User: The target is a phosphopantetheine-binding protein from Bacillota, and the binder is an antibody Fv made of a VH and a VL.
Target sequence: MKMQRETIRQKVQEIAGKLFINTEPLEGAPDNFVHTYRMTSIDVLEFLLAIESEYEFEFEDDCLNENTLTDLNLLLNLIEAALKKRIVL
Starting binder: VH: QVQLVQSGAEVKKPGSSVKVSCKASGGTSKLYILSWVRQAPGQGLEWMGGILTIIGLANYAQKFQGRVTITADESTSTAYMELSSLRSEDTAVYYCARNQGKNNTYYLAVWGKGTTVTVSS VL: QSVLTQPPSVSAAPGQKVTISCSGSSSIGGDYRLSWYQQLPGTAPKLLIYDNNKRPSGIPDRFSGSKSGTSATLGITGLQTGDEADYYCGTLLVTDNDELVFGGGTKLTVL

Backbone model:
Amino acid sequence: MKMQRETIRQKVQEIAGKLFINTEPLEGAPDNFVHTYRMTSIDVLEFLLAIESEYEFEFEDDCLNENTLTDLNLLLNLIEAALKKRIVL
Amino acid sequence: QVQLVQSGAEVKKPGSSVKVSCKASGGTSKLYILSWVRQAPGQGLEWMGGILTIIGLANYAQKFQGRVTITADESTSTAYMELSSLRSEDTAVYYCARNQGKNNTYYLAVWGKGTTVTVSS
Amino acid sequence: QSVLTQPPSVSAAPGQKVTISCSGSSSIGGDYRLSWYQQLPGTAPKLLIYDNNKRPSGIPDRFSGSKSGTSATLGITGLQTGDEADYYCGTLLVTDNDELVFGGGTKLTVL
Repeated sequence: MKMQRETIRQKVQEIAGKLFINTEPLEGAPDNFVHTYRMTSIDVLEFLLAIESEYEFEFEDDCLNENTLTDLNLLLNLIEAALKKRIVL
Repeated sequence: QVQLVQSGAEVKKPGSSVKVSCKASGGTSKLYILSWVRQAPGQGLEWMGGILTIIGLANYAQKFQGRVTITADESTSTAYMELSSLRSEDTAVYYCARNQGKNNTYYLAVWGKGTTVTVSS
Repeated sequence: QSVLTQPPSVSAAPGQKVTISCSGSSSIGGDYRLSWYQQLPGTAPKLLIYDNNKRPSGIPDRFSGSKSGTSATLGITGLQTGDEADYYCGTLLVTDNDELVFGGGTKLTVL
């Protein structure tokens, strides 16, 4: 499987845009999707579950915190690590 | 199995505040919303709000906006609901509840036993 | 102006089948996932049905759910006196401020 960070970034951005198609994106914090889409707690959970579904993995609880869920670069680190773990096994 | 353990019954005077706690045990997942649902005597269920505990992001029903504050303490696996400016109409049983399971964000699978709050002069 | 409307009561004899309706207002739009809850006297609610028609582990198959458009039905067959309870439907109401909403509840009496 050839998973590149930019491909993952584009897919995550696509998932957010599709889930929140009726929400005009805010500017000023492009890497913080909670801000960009004014996500409610329910929206954030739906977004994370959509990512899990897209890549067929579960986020590990020890890796989740407020920084990794509101910073796209940290979120991408988690996704990459989970996918590399699947490939090795 | 996740279990939700709530704080004990409260008797409050009008105009005061109440803070109810809900401690999760038996689960390890941080990816959930913990909701607060109340039920006045002889009445139906009323969702007050919920919190995505991992980032501390709360949502509130419009009816309670400005009076309810929902918070979470990740280190103790405990959520809190604080209701201010209490009135006799706030006399109710207050439940915490959460979802569990993949791809299902819209149902409450696990419930606490409830905390009775009585507001009387 | 309930988003979800339920009859206030239904009754049936032991062994019979009963249905409880849950009607969404036209403003509920979109594709909803309905849930059903049972509340026995003096207890917390218990999830019976999620995702319109799925049963959690431990819920017997005599409880069933269905949904068509904005209308939903909870079916209970082989009624037992222990089924006497209040039943609530619930869903996510997607607006500017997402909320979980419940129907007004239906009291089931087993005669």

Advisor: Everything said here about structure or binding is the output of a structure prediction model, and no experiment has tested it.

User: Counting residues sequentially along each chain, the first round changes VL D98R, in CDR-L3. Is the mutant predicted to be a worse binder than the starting design?

Advisor: No, it is predicted to bind better, so R98 is carried forward and this becomes the current lead. In the starting design, VL D98 has a hydrogen bond to the target's T40 but also sits close to the target's D43, another negative charge. R98 instead forms salt bridges with the target's D43 and E46 and rests against T40 and I42. Swapping a repulsion for an attraction probably accounts for the gain, even though VH L31 loses its contact with the target's L45.

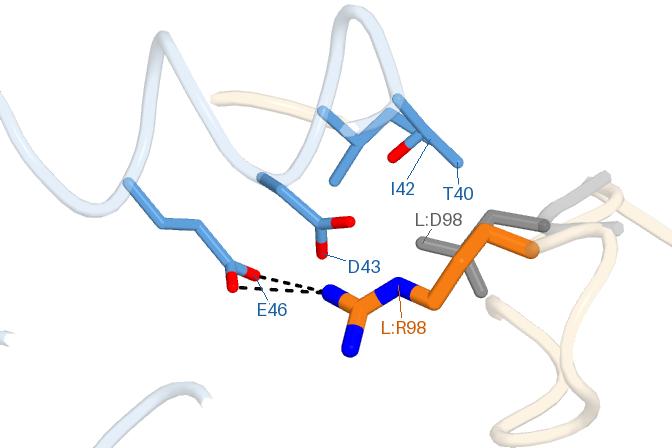
VL D98R beside the target's T40, I42, D43 and E46, with the old side chain in gray, the new one in orange and the target in blue. These views use one predicted model apiece and draw its polar contacts as dashes; the text goes by what most predictions agree on, which may be fewer bonds.

User: Next is VH T105A, in CDR-H3 of the current lead. Does it leave the predicted affinity intact?

Advisor: Yes, predicted affinity is intact, and with no gain the lead keeps T105. The threonine touches the target's L45, and the smaller alanine still does. The hydroxyl that is lost had no hydrogen bond to the target, which may be why its removal costs nothing.

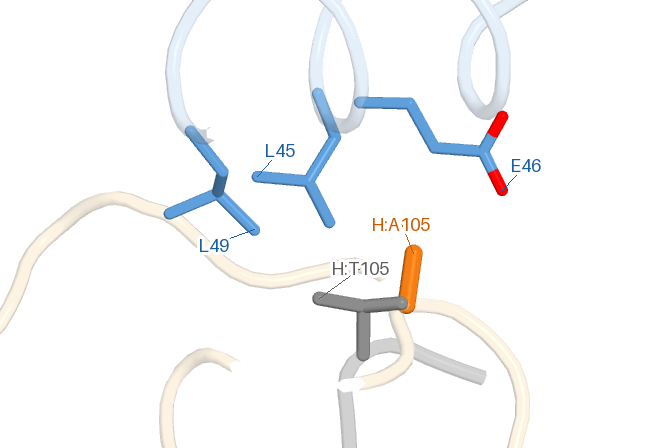
VH T105A near the target's L45, E46 and L49.

User: VL D96E is in CDR-L3, two positions before R98. Does this mutation tend to improve or spoil predicted binding?

Advisor: It seems to do neither, so the lead stays as it is. VL D96 only grazes the target's T40, and E96 has no lasting contact with the target at all. Both side chains carry the same negative charge, and with so little at stake here a neutral result is unsurprising.

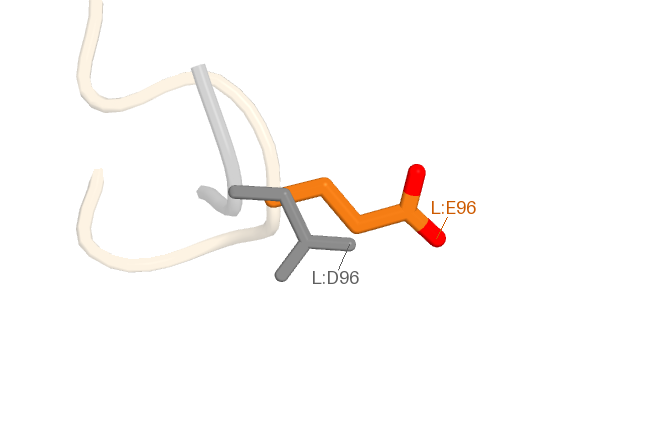
VL D96E, with no target residue close enough to be drawn.

User: Back to VH position 105, this time as T105S. Does the model place this binder better or worse than the current lead?

Advisor: Neither; predicted binding looks about equal, and T105 stays. S105 keeps the contact with the target's L45 and adds a hydrogen bond to the target's E46. Meanwhile, the backbone of VH K30 loses its hydrogen bond to the target's D61. One polar contact gained and another lost may roughly cancel.

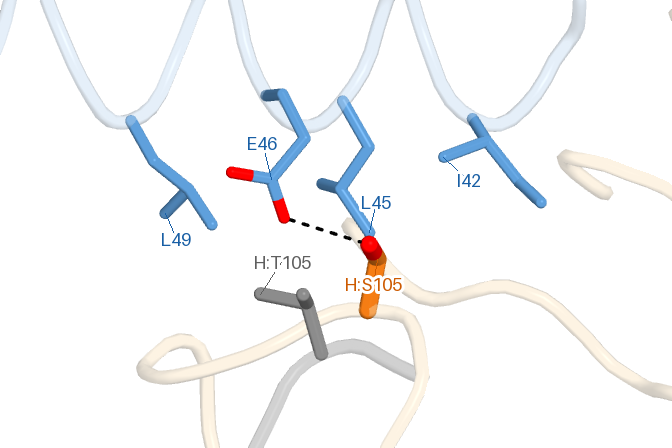
VH T105S near the target's I42, L45, E46 and L49.

User: The next round joins three VH mutations: L31M in CDR-H1, I54T in CDR-H2 and Y106I in CDR-H3. Does L31M + I54T + Y106I weaken predicted binding?

Advisor: Yes, it does, and none of the three is kept. The contacts alone would not have suggested it. M31 reaches the target's L45, L48, L49, E52 and L64, where L31 mainly touches L64. I106 settles against the target's I42 and L45, which Y106 only brushed. The visible loss is at position 54: I54 sits against the target's L64, while T54 has only fleeting contact there and with N65. Threonine's more polar side chain may suit that greasy neighbor less well, but this round can't assign the blame to one mutation.

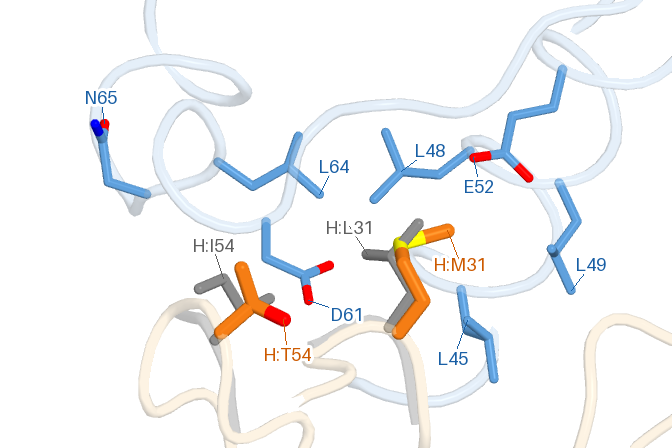
VH L31M and I54T among the target's L45, L48, L49, E52, D61, L64 and N65.

User: Now three mutations in CDR-H2 of VH: G50L + L52S + L57D. Is this binder predicted to bind the target more tightly or more loosely than the current lead?

Advisor: Far more loosely, so all three are dropped. In the lead, L52 nestles against the target's S41, V44 and L45, and L57 against T40 and S41, while G50 makes only slight contact with S41. For the mutant, the model finds no placement it trusts, so no new contacts can be read. Replacing two greasy leucines with a small polar serine and a charged aspartate probably strips away much of the hydrophobic contact, though the three effects can't be separated.

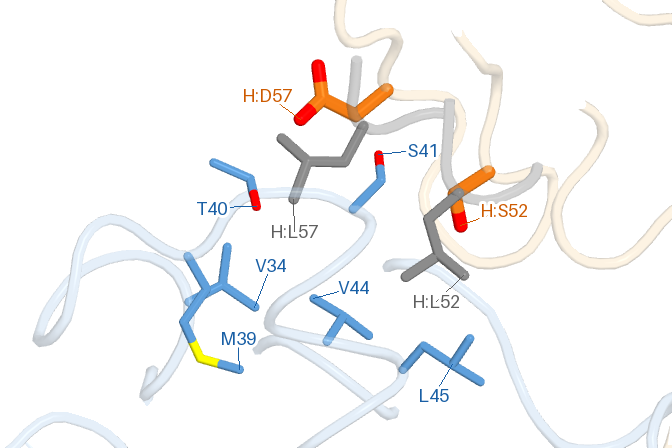
VH L57D and L52S near the target's V34, M39, T40, S41, V44 and L45.

User: Another VH pair is I33M in CDR-H1 with L52Q in CDR-H2. Is I33M + L52Q a worse binder than the current lead, as predicted?

Advisor: Yes, it is predicted to bind far worse, and the lead is unchanged. I33 covers the target's S41, I42 and L45, and L52 covers S41, V44 and L45, so the two leucine and isoleucine side chains share a patch. The mutant's pose is too uncertain to show what replaces them. Glutamine's polar end is a likely poor fit for a place filled by leucine, but the pair doesn't reveal how much M33 contributes.

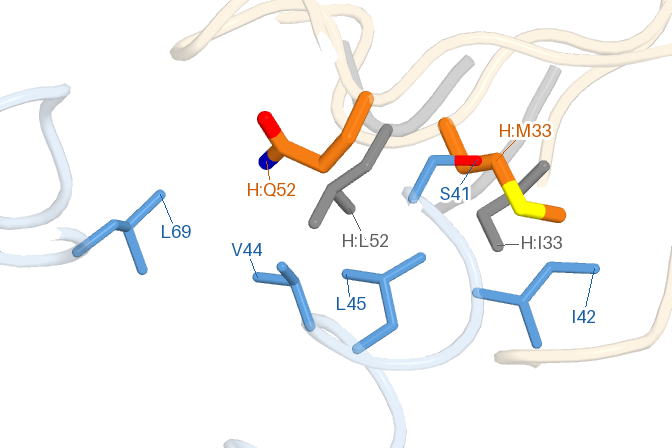
VH I33M and L52Q near the target's S41, I42, V44, L45 and L69.

User: This round spans both chains: VH S29D in CDR-H1 and VL R98V in CDR-L3. Does S29D + R98V leave predicted affinity intact?

Advisor: No, predicted affinity drops sharply, and both mutations are discarded. VH S29 lies beside the target's D61 with only slight contact. VL R98 holds the salt bridges to the target's D43 and E46. The new pose can't be read with confidence, but the charges offer a plausible reason: D29 adds a negative charge near D61, and V98 removes the positive charge that D43 and E46 attract. Which matters more is not shown.

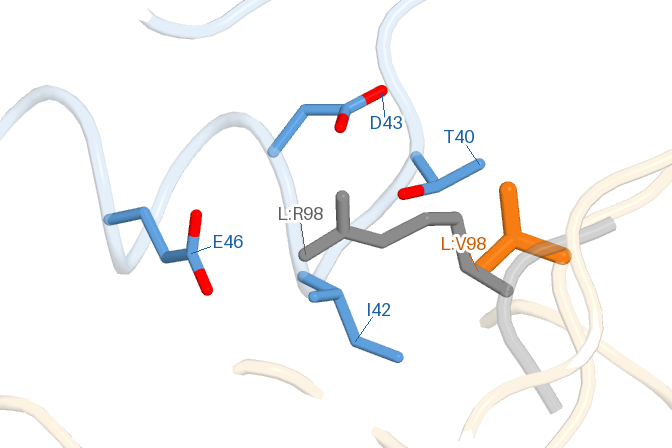
VL R98V near the target's T40, I42, D43 and E46.

User: VH L31F, in CDR-H1, comes alone. Does it tend to improve or spoil predicted binding?

Advisor: It tends to spoil it, so L31 remains. F31 itself touches more of the target, reaching L45 and L48 as well as the L64 that L31 already contacts. The losses are next door: VH K30 no longer rests against the target's D61, and VH K102 gives up its salt bridge with the target's E58. The larger aromatic ring may fit only at its neighbors' expense.

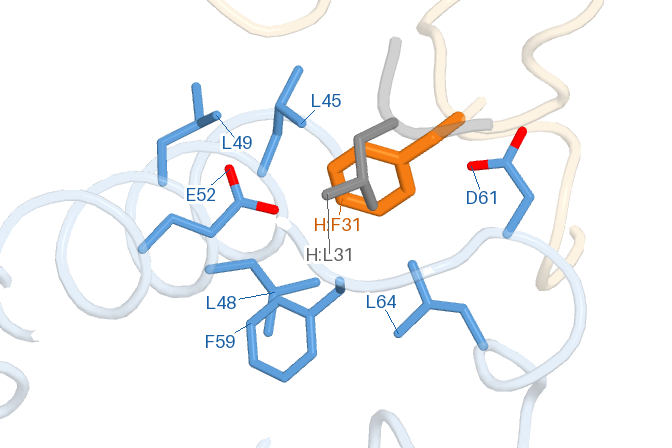
VH L31F among the target's L45, L48, L49, E52, F59, D61 and L64.

User: VH L52 changes alone this time, to tyrosine. Is the L52Y binder predicted to be better or worse than the current lead?

Advisor: Much worse, and L52 stays. This round isolates the position: one substitution is enough to cost the model its confident pose. In the lead, L52 fits against the target's S41, V44 and L45. Tyrosine is bulkier and carries a polar hydroxyl, so it probably can't fill the same space.

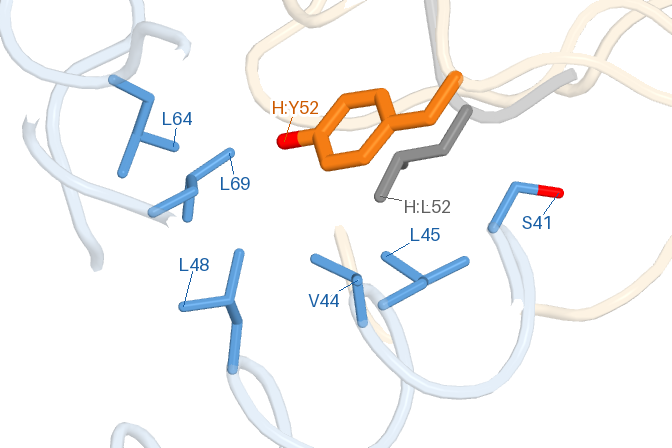
VH L52Y near the target's S41, V44, L45, L48, L64 and L69.

User: The same mutation returns with a partner in CDR-H2, as VH L52Y + N59S. Does the pair weaken predicted binding?

Advisor: Yes, strongly, and neither mutation is kept. N59 touches the target's T40 and has a hydrogen bond to S41. Serine is shorter and might not reach as far, but the model gives no dependable pose to check. Since L52Y alone already does this much harm, the round says little about N59S, except that it brings no rescue.

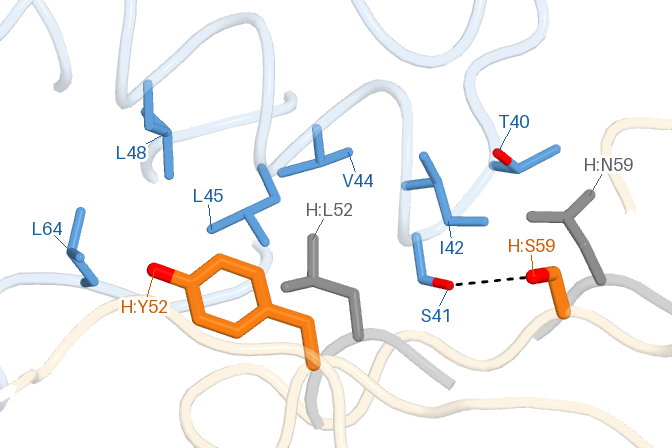
VH L52Y and N59S near the target's T40, S41, I42, V44, L45, L48 and L64.

User: And with lysine at position 59 instead, as VH L52Y + N59K: is predicted binding tighter or looser than the current lead's?

Advisor: Much looser, so the lead still has L52 and N59. Again the complex can't be placed reliably, and the contacts of N59 with the target's T40 and S41 can't be traced into the mutant. L52Y is a sufficient explanation by itself. Whether K59 would help or hurt beside an intact L52 remains open.

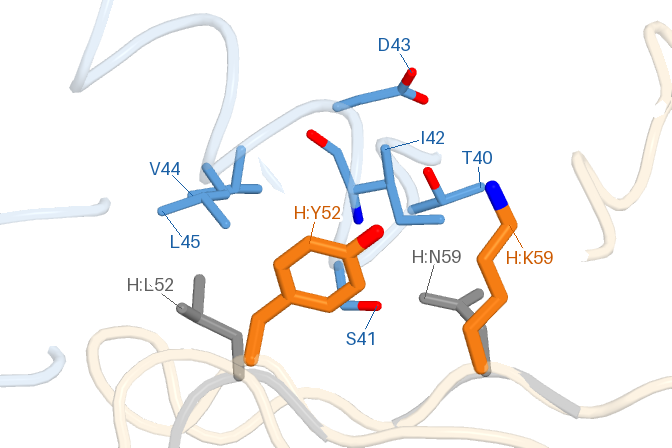
VH L52Y and N59K, laid onto the earlier design's pose, near the target's T40, S41, I42, D43, V44 and L45.

User: The next VH pair is Y32I in CDR-H1 with I55K in CDR-H2. Is Y32I + I55K a worse binder than the current lead, by prediction?

Advisor: Yes, it is predicted to bind far worse, and both mutations are left behind. Y32 has only glancing contact with the target's L45, whereas I55 sits firmly against E66 and L69. Lysine could in principle attract the negative E66, yet it also puts a charge where a greasy side chain met L69, which may be the larger effect. No trustworthy pose exists to confirm that, and Y32I may share the blame.

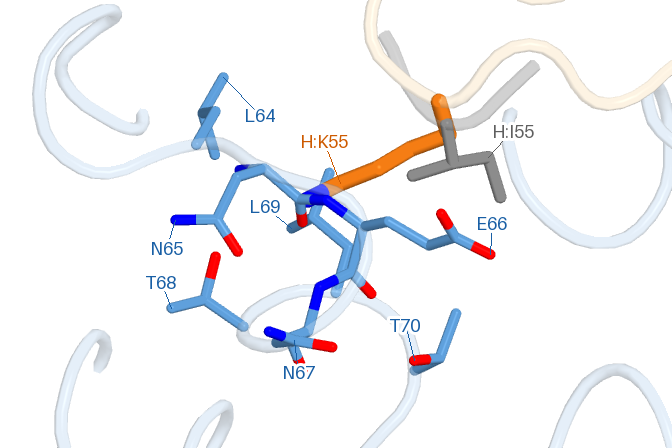
VH I55K, laid onto the earlier design's pose, near the target's L64, N65, E66, N67, T68, L69 and T70.

User: VH I54V in CDR-H2 is now joined with N99L in CDR-H3. Does I54V + N99L leave predicted affinity intact?

Advisor: No, predicted affinity actually increases, so V54 and L99 join R98 in a new current lead. V54 keeps the contact with the target's L64 and adds L69. N99 had no lasting contact, while L99 lies against the target's I42. VH Y106 also gains contact with L45. There are costs: the K30 backbone loses its hydrogen bond to D61, and K102 loses its salt bridge with E58. Extra greasy contact may outweigh those losses, but the two mutations aren't tested apart.

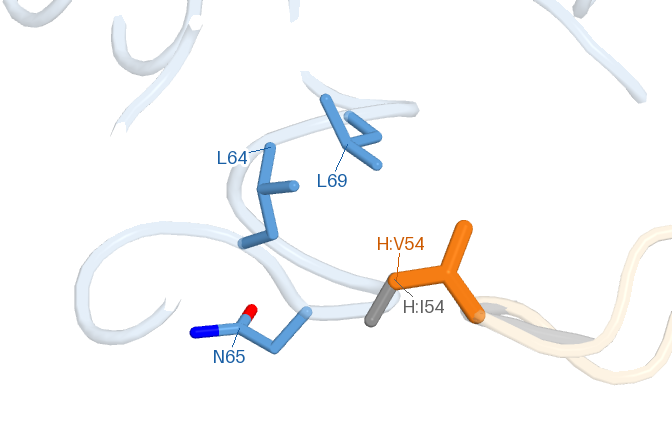
VH I54V near the target's L64, N65 and L69.

User: On that lead, three VH mutations come together: Y32S and I33V in CDR-H1, and Y106V in CDR-H3. Does Y32S + I33V + Y106V tend to improve or spoil predicted binding?

Advisor: It tends to improve it, and all three are carried forward in a new current lead. The side chains themselves touch less. S32 loses the faint contact with the target's L45, V33 keeps S41 and L45 but not I42, and V106 keeps L45 but not E46. Elsewhere, the K30 backbone regains its hydrogen bond to D61, N59 adds contact with I42, and V54 shifts from L64 and L69 to N65. This mixed picture doesn't clearly explain the gain, nor does it show which mutation deserves credit.

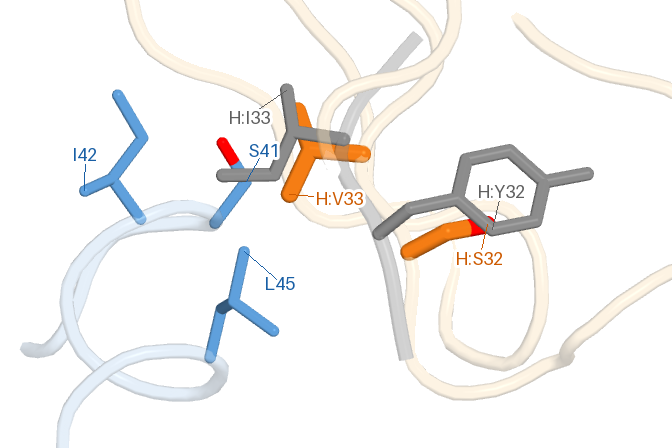
VH I33V and Y32S near the target's S41, I42 and L45.

User: VH G101I, in CDR-H3, is tried on this newest lead. Is it predicted to bind better or worse?

Advisor: Worse, so G101 stays. G101 barely meets the target's L49, while I101 makes real contact with L45 and E46. Yet K30 loses its contact with L64, and N59 loses I42. A bulky side chain in place of glycine may disturb the loop and its surroundings, though the contacts don't settle the matter.

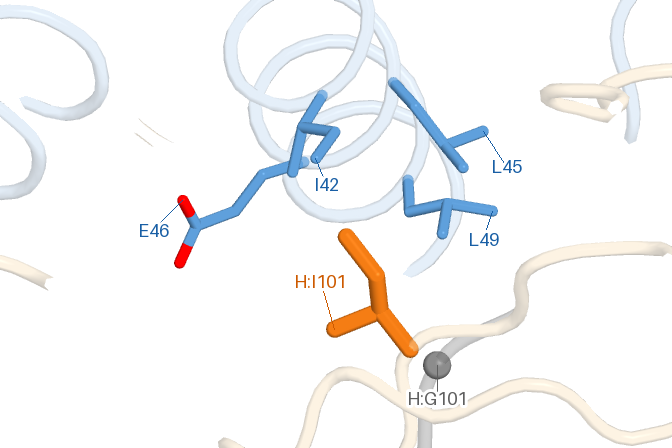
VH G101I, with the old binder laid onto the new pose, near the target's I42, L45, E46 and L49.

User: Which design is the overall best, and how does it compare with the starting binder?

Advisor: It is the lead carrying VL D98R and VH Y32S + I33V + I54V + N99L + Y106V. It is predicted to bind far better than the starting design, with moderate confidence in the modelled interface.
Final binder: VH: QVQLVQSGAEVKKPGSSVKVSCKASGGTSKLSVLSWVRQAPGQGLEWMGGILTVIGLANYAQKFQGRVTITADESTSTAYMELSSLRSEDTAVYYCARLQGKNNTVYLAVWGKGTTVTVSS VL: QSVLTQPPSVSAAPGQKVTISCSGSSSIGGDYRLSWYQQLPGTAPKLLIYDNNKRPSGIPDRFSGSKSGTSATLGITGLQTGDEADYYCGTLLVTDNRELVFGGGTKLTVL

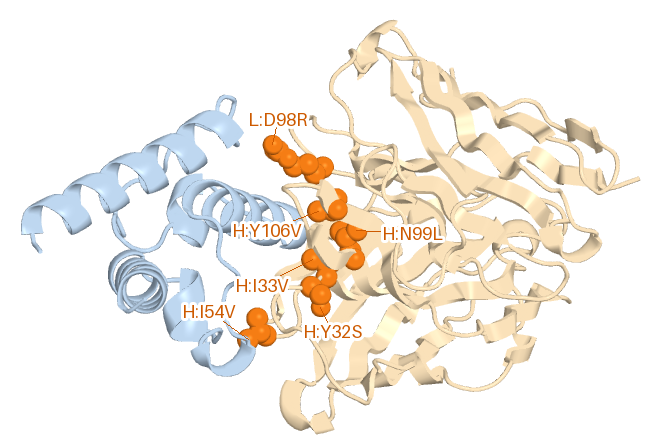
The whole final complex, with the target in pale blue, the binder in pale orange and the side chains that differ from the start as orange spheres.

User: What, then, does this target want from a binder?

Advisor: The predictions favor a greasy VH surface against the target's helix around S41, I42, V44 and L45, with a positive charge from VL at its edge.

The firmest lesson is VH L52. Tyrosine alone is predicted to be ruinous there, and serine and glutamine appear only in failing combinations, so leucine is the side chain to keep. VH L31 also looks best left alone: phenylalanine weakens predicted binding by itself, and methionine appears in a losing trio. At VH 33 and 54, valine belongs to improved combinations, so compact aliphatic side chains look suitable. VH I55 and L57 make similar greasy contacts, and the charged replacements K55 and D57 occur only in failing groups. L99 adds contact with I42 within a winning pair.

At VL 98, arginine suits the target's acidic D43 and E46. Aspartate is predicted to be worse, and valine fails alongside S29D, so a negative charge is best avoided there and a neutral side chain is doubtful.

Polar contacts help at the rim. The K30 backbone can bond to D61, and N59 to S41, though N59 was never tested apart from L52Y. VH 105 tolerates threonine, alanine or serine, and VL 96 accepts either acid, so neither offers much leverage. VH G101 is better left small. Finally, more contact at a mutated residue is no guarantee: F31 and I101 both touch more of the target, yet both are predicted to bind worse.